The target is a bacterial acylphosphatase: MPCLHCIVEGRVQGVGFRYFAENQALALGLSGWVRNLRDGSVETEAEGPREALEQYLAALRRGPAFARVSALRETWSEAEGRLQGFRVERTL

The starting binder is a nanobody, numbered sequentially along its chain: QVQLQESGGGLVQPGGSLRLSCAASGSTISNSNMGWYRQAPGKQREPVAISFADGSTGYAEPVKGRFTISRDNAQNKVYLQMNSLKPEDTAVYYCWLFDLRTDDDSWGQGTQVTVSS

Structure prediction before any mutation:
Amino acid sequence: MPCLHCIVEGRVQGVGFRYFAENQALALGLSGWVRNLRDGSVETEAEGPREALEQYLAALRRGPAFARVSALRETWSEAEGRLQGFRVERTL
Amino acid sequence: QVQLQESGGGLVQPGGSLRLSCAASGSTISNSNMGWYRQAPGKQREPVAISFADGSTGYAEPVKGRFTISRDNAQNKVYLQMNSLKPEDTAVYYCWLFDLRTDDDSWGQGTQVTVSS
Repeated sequence: MPCLHCIVEGRVQGVGFRYFAENQALALGLSGWVRNLRDGSVETEAEGPREALEQYLAALRRGPAFARVSALRETWSEAEGRLQGFRVERTL
Repeated sequence: QVQLQESGGGLVQPGGSLRLSCAASGSTISNSNMGWYRQAPGKQREPVAISFADGSTGYAEPVKGRFTISRDNAQNKVYLQMNSLKPEDTAVYYCWLFDLRTDDDSWGQGTQVTVSS
């Protein structure tokens, strides 16, 4: 089962991006998490069927209505099966 | 702790107007992006409008030209003026705040807007 990791850059914090990502992941039945990074980007990791992960990736490239996604770095790997549910993590 | 309280919802006829208000406490909204989301029954909560701390605004396509977001930093409130209301605008409207200093967001409890003949 594949795992997708993304770093999303642009005007992506403070625009509801994490909430948007959570909604997309839940609708697609994905497990994982999303968080803000201190450099202004959004980081996410998701596990699930390849087709669902590709739809999630497409959604991340679009972003929510108020975001501007300027770049996205994707990395694919094999899922370890440790992720249960999907959660929004806080930046500390 | 940031708390948000919406008001101004209600029942209105198509073509009518409502003004929503959101009072914030526990944070100064001048340090925040503020916005409105809405959720109709059986649908996902969707963005409606945003007021950035720098003074710029954004609107979702279905509401452009009909809705106006504004803020009053002195009273620590944000508003949504909704004109030319349509039945498809029927939803619970939620105030949202993103604090630029803490990187935390907060949601209000929601206020019902119903547009019906």

Every structure and every effect on binding described here is a computational prediction, not a measurement.

## Mutant 1: I50L + G58P + D103E

With the starting nanobody as the template, I50L + G58P + D103E gives a poorer predicted binder. In the template's CDR2, I50 rests against target F66 and G58 grazes the same ring, while D103 in CDR3 hydrogen-bonds to target N36 and T91. The mutant cannot be placed reliably on the target, so its contacts are unknown. Proline may strain the backbone, or the longer glutamate may overshoot its partners, but the effects cannot be separated here.

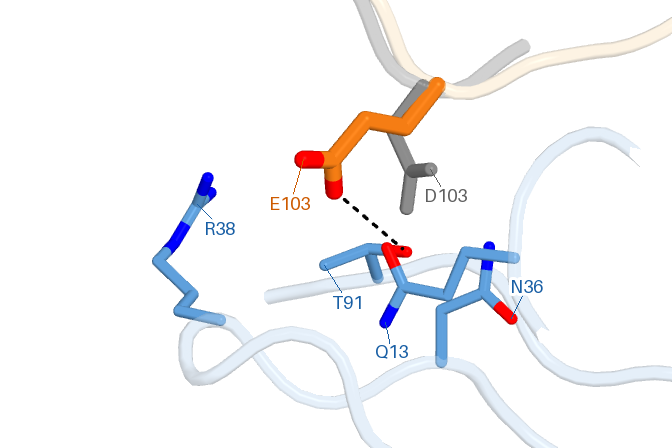
D103E near target Q13, N36, R38 and T91, with the old side chain in gray, the new one in orange and target residues in blue. Throughout, dashed lines are the polar contacts of just the one model drawn; the text counts only contacts that most of the models share.

## Mutant 2: W96D + F98L + D105F

The CDR3 mutant W96D + F98L + D105F is also a poorer predicted binder. Template W96 lies against the target loop residues G14 and V15, F98 also covers G14, and D105 just reaches target R18. No dependable binding mode emerges for the mutant. Glycine leaves the backbone accessible to flat rings, so removing both aromatic side chains plausibly takes away a well-matched surface.

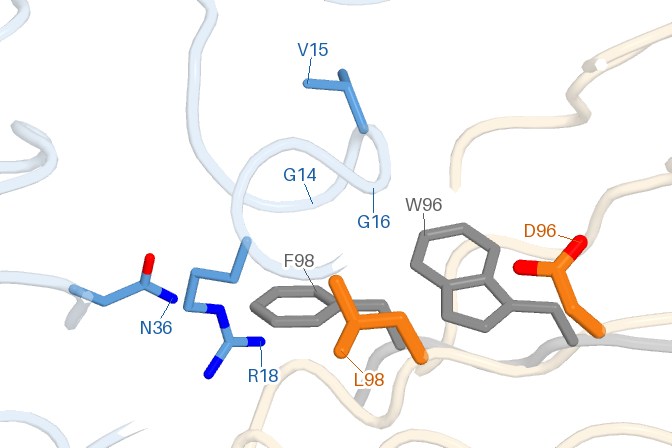
F98L and W96D beside target G14, V15, G16, R18 and N36.

## Mutant 3: G58N + D103N + D104S

Introducing G58N + D103N + D104S makes the nanobody a poorer predicted binder. N58 packs against target F66 more fully than glycine does, and position 104 has no lasting contact before or after. N103 holds target T91 through packing and a backbone hydrogen bond, but loses the aspartate's contacts with target N36. That loss may outweigh the added packing.

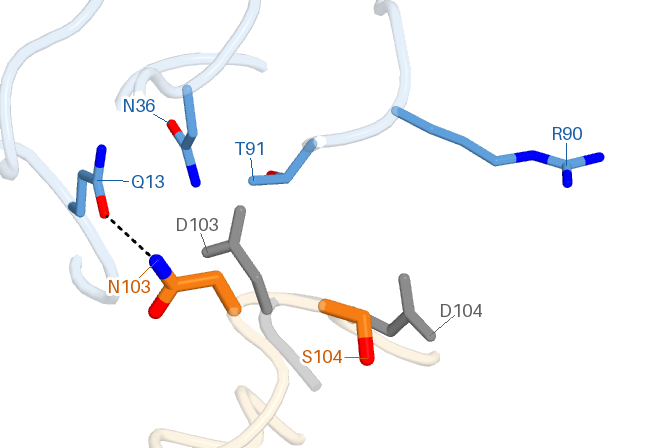
D103N and D104S with target Q13, N36, R90 and T91.

## Mutant 4: D54S + Y59R + F98Y

D54S + Y59R + F98Y yields a better predicted binder and becomes the template. Y98 still covers target G14 and, now carrying a hydroxyl, hydrogen-bonds to target N36. S54 gives up a salt bridge to target R11, while position 59 remains at the fringe of target F66. Elsewhere, framework Y37 settles against target Y19, and binder D103 gains a backbone hydrogen bond to target R18. The R11 salt bridge appears dispensable, though no single mutation can take credit for the gain.

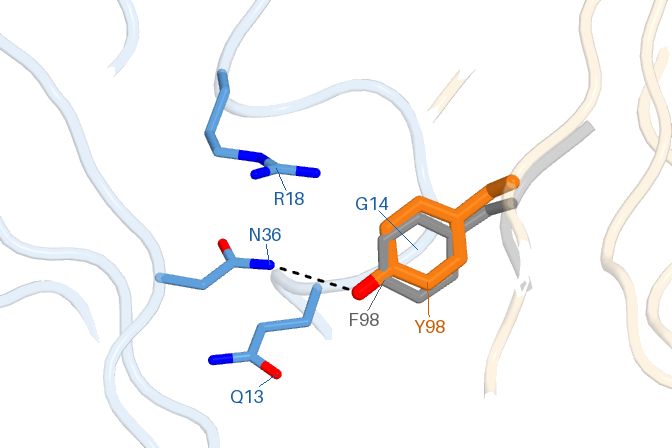
F98Y among target Q13, G14, R18 and N36.

## Mutant 5: F52I + D103S + D104S

On the new template, F52I + D103S + D104S produces a far poorer predicted binder. The F52 ring in CDR2 lies against target R11 and V15, whereas isoleucine contacts target F66 instead. S103 loses the hydrogen bonds to target R18 and T91, and position 104 stays unengaged. Framework P47 also comes away from F66. New links from binder Y98 to target Q13 and from binder D105 to target R18 apparently cannot offset the disruption in both loops.

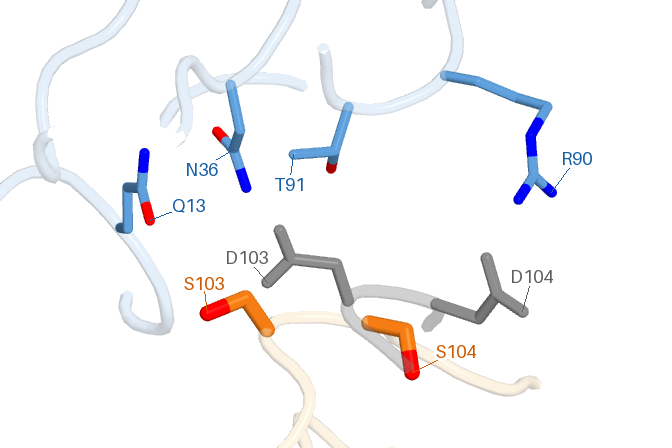
D103S and D104S near target Q13, N36, R90 and T91.

## Mutant 6: Y98L

Y98L alone is about as good a predicted binder as the template, which keeps its tyrosine. Leucine preserves the packing on target G14 but cannot make the hydrogen bond to target N36. Binder W96 and D103 also lose their packing on target V15 and T91, respectively. Since so little changes overall, neither the ring nor its hydrogen bond seems essential at position 98.

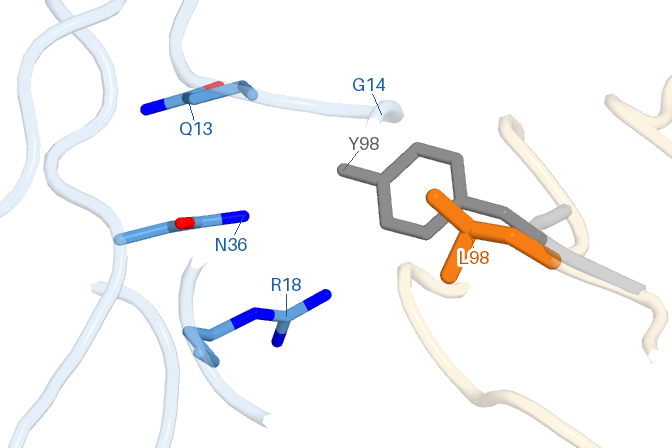
Y98L with target Q13, G14, R18 and N36.

## Mutant 7: W96N

The single mutation W96N results in a poorer predicted binder. Tryptophan spans target V15 and G16 in this template, while the small, polar asparagine finds no stable partner. Binder Y37 also leaves target Y19, and binder D103 loses its hydrogen bond to target T91, although D105 gains a salt bridge to target R18. The bulky indole probably both covers the target loop and helps seat neighboring parts of the interface.

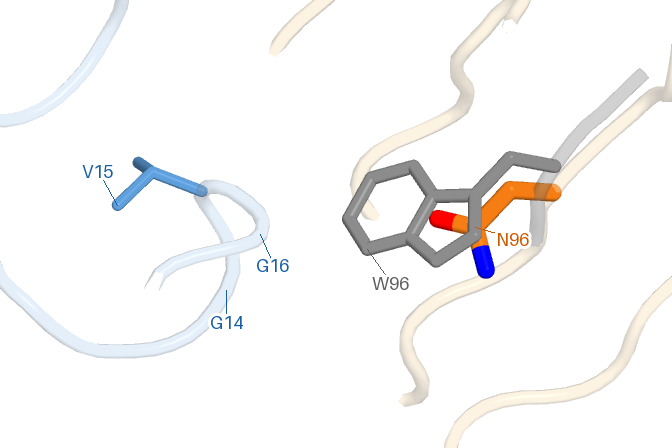
W96N beside target G14, V15 and G16.

## Mutant 8: Y98I + D103P + D104N

Combining Y98I + D103P + D104N gives a poorer predicted binder. I98 packs against target G14 and V15 without the hydrogen bond to N36, and N104 remains free. P103 trades the aspartate's bonds to target R18 and T91 for packing along V88, E89 and R90. Its neighbors engage as well: binder D99 forms a backbone hydrogen bond to target R18, and binder L100 forms one to target N36 while touching Q13. CDR3 seems to sit differently, and new contacts need not add up to a better fit.

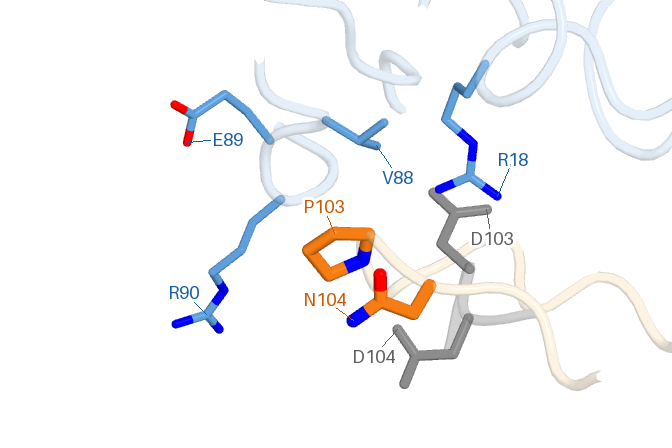
D103P and D104N near target R18, V88, E89 and R90, with the old binder superimposed on the new pose.

## Mutant 9: N33Y + F52M + S56R

N33Y + F52M + S56R is a much poorer predicted binder than the template. Before the change, N33 in CDR1 hydrogen-bonds to the backbone of target G14, F52 covers target R11 and V15, and S56 has no persistent contact. The mutant's placement is too uncertain to read contacts from. Tyrosine may be too large for the asparagine's site, and flexible methionine may be a poor substitute for a flat ring.

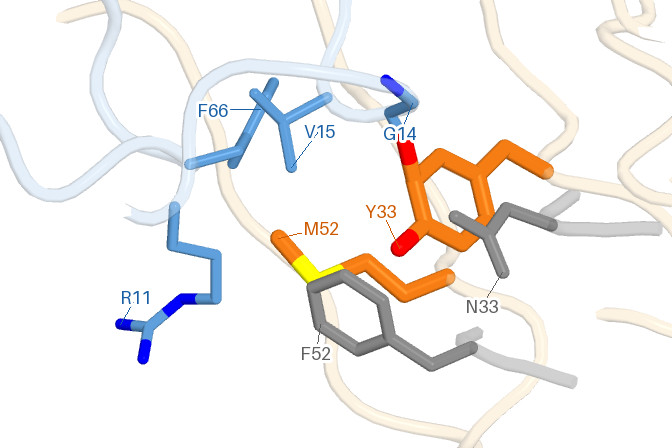
F52M and N33Y with target R11, G14, V15 and F66.

## Mutant 10: I50V + G58I + W96Y

With I50V + G58I + W96Y, the nanobody becomes a far poorer predicted binder. V50 retains contact with target F66, and I58 now packs there too. Y96 shifts its packing from target V15 and G16 to G14 and hydrogen-bonds to the G16 backbone. Framework Y37, Q44 and R45 gain hydrogen bonds to the target's V15 backbone, Q24 and Y19, respectively. However, Y37 no longer packs on Y19, and binder D103 loses its bond to target T91. Both losses also accompany W96N, which suggests that tryptophan supports those contacts.

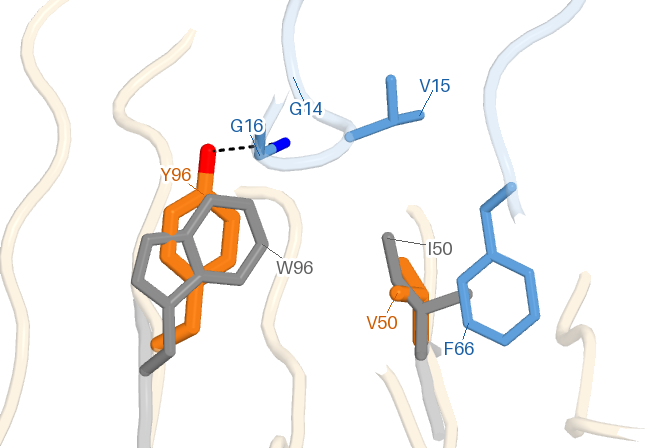
W96Y and I50V near target G14, V15, G16 and F66.

## Mutant 11: R59M

R59M makes a better predicted binder and is carried forward into the template. Arginine and methionine both merely brush target F66 from this CDR2 position, so the contacts do not explain the gain. An uncharged, flexible side chain may be more comfortable at the edge of a hydrophobic patch, but that is conjecture.

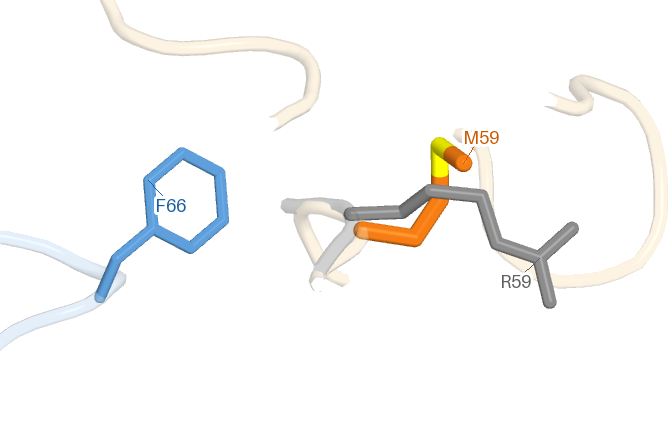
R59M beside target F66.

## Mutant 12: M59Y + Y98F + D105Y

Against this template, M59Y + Y98F + D105Y is a much poorer predicted binder. Y59 only skims target F66, as methionine does. F98 keeps its packing on target G14 but drops the hydrogen bond to N36, and Y105 leans on target R18, where aspartate has no steady contact. Because Y98L loses the same hydrogen bond at little cost, the removal of M59 or of the negative charge near R18 may matter more.

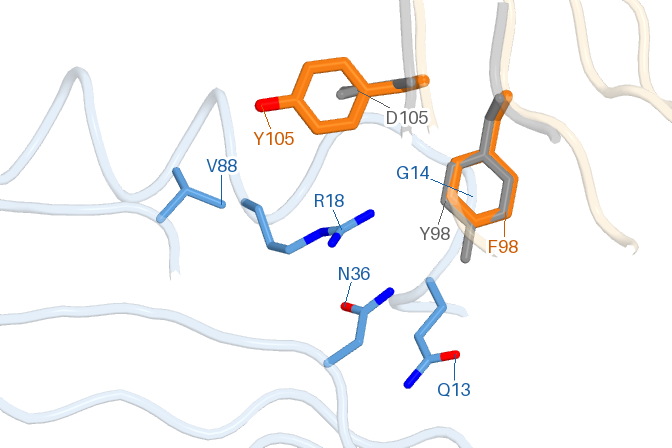
Y98F and D105Y among target Q13, G14, R18, N36 and V88.

## Mutant 13: G58L + Y98T + D103K

G58L + Y98T + D103K likewise gives a far poorer predicted binder. In the current template, D103 forms a salt bridge and a backbone hydrogen bond with target R18, and both packs against and hydrogen-bonds to target N36 and T91. K103 still touches T91 and makes hydrogen bonds involving target Q13, R18 and N36, but reverses the charge and loses the salt bridge. L58 adds packing on target F66, while T98 keeps only the contact with target G14. Binder R45 and D105 gain polar links to target Y19 and R18, respectively. A positive charge beside R18 is one likely liability.

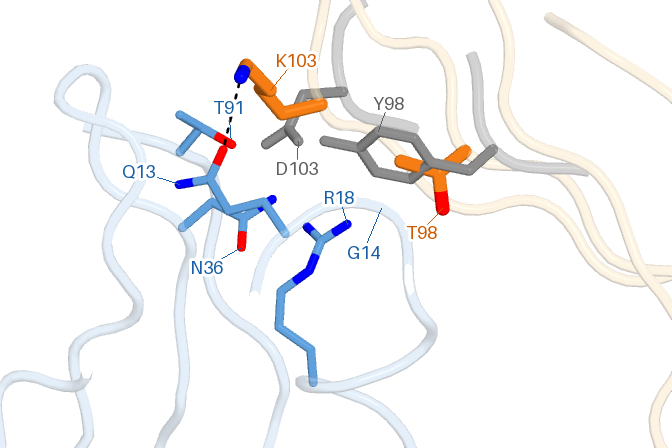
D103K and Y98T with target Q13, G14, R18, N36 and T91.

## Mutant 14: D103M

On its own, D103M leaves the nanobody a poorer predicted binder. Methionine packs on target T91 and makes a backbone hydrogen bond to it, but the interactions with target R18 and N36 disappear. This isolates the value of the aspartate, whose carboxylate appears to suit this polar site better than a hydrophobic chain does.

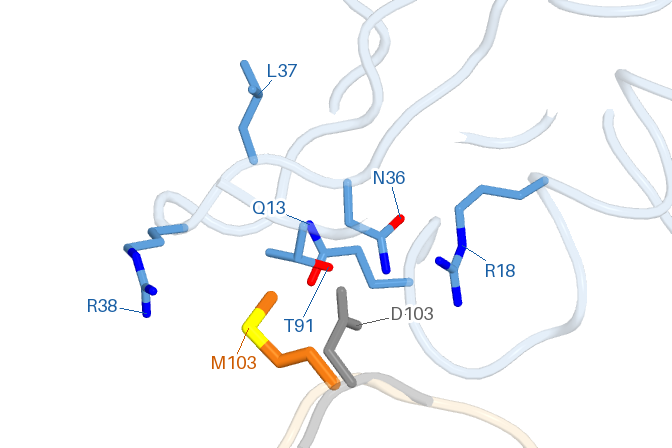
D103M near target Q13, R18, N36, L37, R38 and T91.

## Mutant 15: I50R + D105S

The pair I50R + D105S produces a far poorer predicted binder. R50 still packs on target F66 and adds a hydrogen bond to the backbone of target V15, but binder D103 loses its packing on target T91. Position 105 has no stable partner in either form. The likelier cause is the cost of burying a long, charged side chain where isoleucine meets a nonpolar surface.

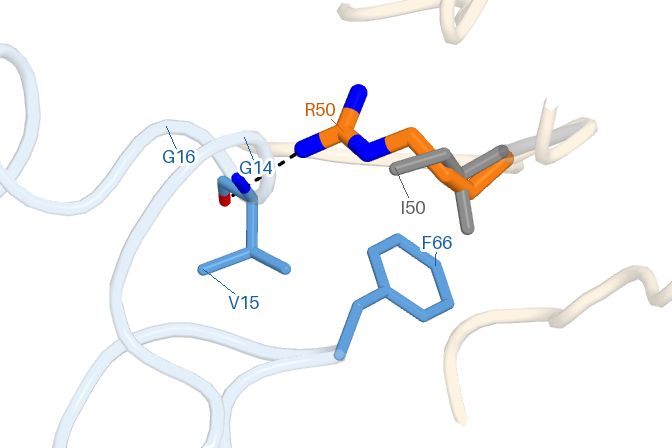
I50R beside target G14, V15, G16 and F66.

## Mutant 16: D103E

D103E, this time without accompanying mutations, is a poorer predicted binder. Glutamate keeps a hydrogen bond to target T91 but loses hold of target R18 and N36. A new salt bridge from binder D104 to target R90 does not make up the difference. With the charge unchanged, the extra methylene probably puts the carboxylate out of register with its partners.

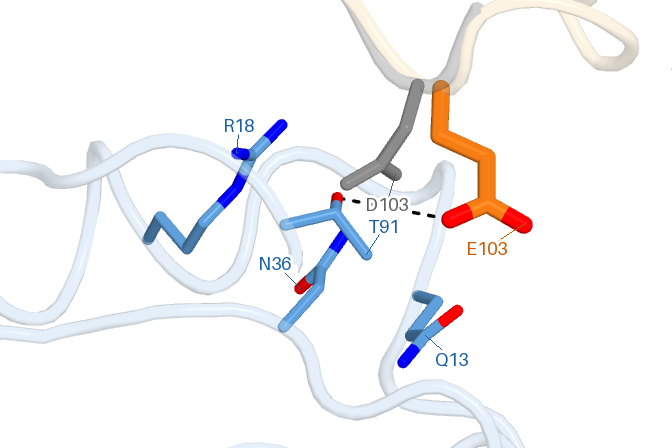
D103E with target Q13, R18, N36 and T91.

## Mutant 17: Y98D + D105E

Y98D + D105E gives a better predicted binder and becomes the template. D98 stays against target G14 and exchanges the hydrogen bond to N36 for a salt bridge with target R18. E105, longer than the aspartate it replaces, packs on R18 and forms a salt bridge with it too. Binder D103 gives up its own salt bridge to R18 but keeps its hydrogen bonds. Flanking the arginine with carboxylates plausibly explains the gain, although neither mutation is tested alone.

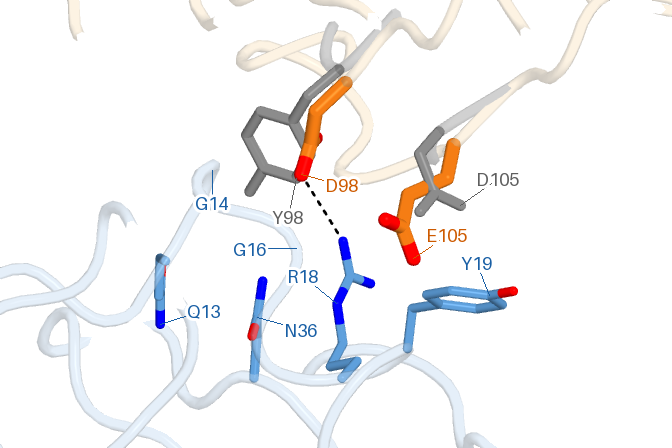
Y98D and D105E among target Q13, G14, G16, R18, Y19 and N36.

## What the target wants from a binder

Mutant 17 is the best design overall and a far better predicted binder than the starting nanobody, with a confidently modelled interface. Relative to the start, it carries D54S + Y59M + F98D + D105E.

Its sequence is: QVQLQESGGGLVQPGGSLRLSCAASGSTISNSNMGWYRQAPGKQREPVAISFASGSTGMAEPVKGRFTISRDNAQNKVYLQMNSLKPEDTAVYYCWLDDLRTDDESWGQGTQVTVSS

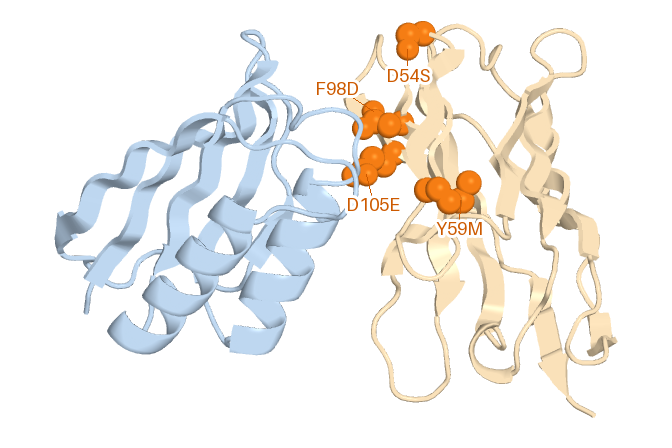
The whole final complex, with the target in pale blue, the binder in pale orange and the side chains that differ from the start as orange spheres.

The predictions favor a nonpolar, largely aromatic surface over the target's G14–V15 loop and F66. Binder W96 covers G14 and V15, F52 meets R11 and V15, I50 contacts V15 and F66, and P47 rests on A65 and F66. The small, polar N33 of the binder hydrogen-bonds to the G14 backbone, while framework Y37, R45 and W107 pack around target Y19. Of these binder residues, only W96 is tested by a single mutation. At the periphery, methionine is preferred to arginine at binder position 59, and position 54 can do without its salt bridge.

Around target R18, N36 and T91, the predictions favor acidic CDR3 side chains of suitable length. Position 103 calls for aspartate, which even glutamate fails to match. Position 98 is more tolerant, and does best as aspartate paired with E105, both engaging R18.

The changes to avoid, on these predictions, are replacing W96 or D103 and, with less certainty because they come in combinations, putting a charge at position 50, enlarging N33 or G58, or removing the F52 ring. Extra contacts seldom repay the loss of those already anchoring the modelled interface.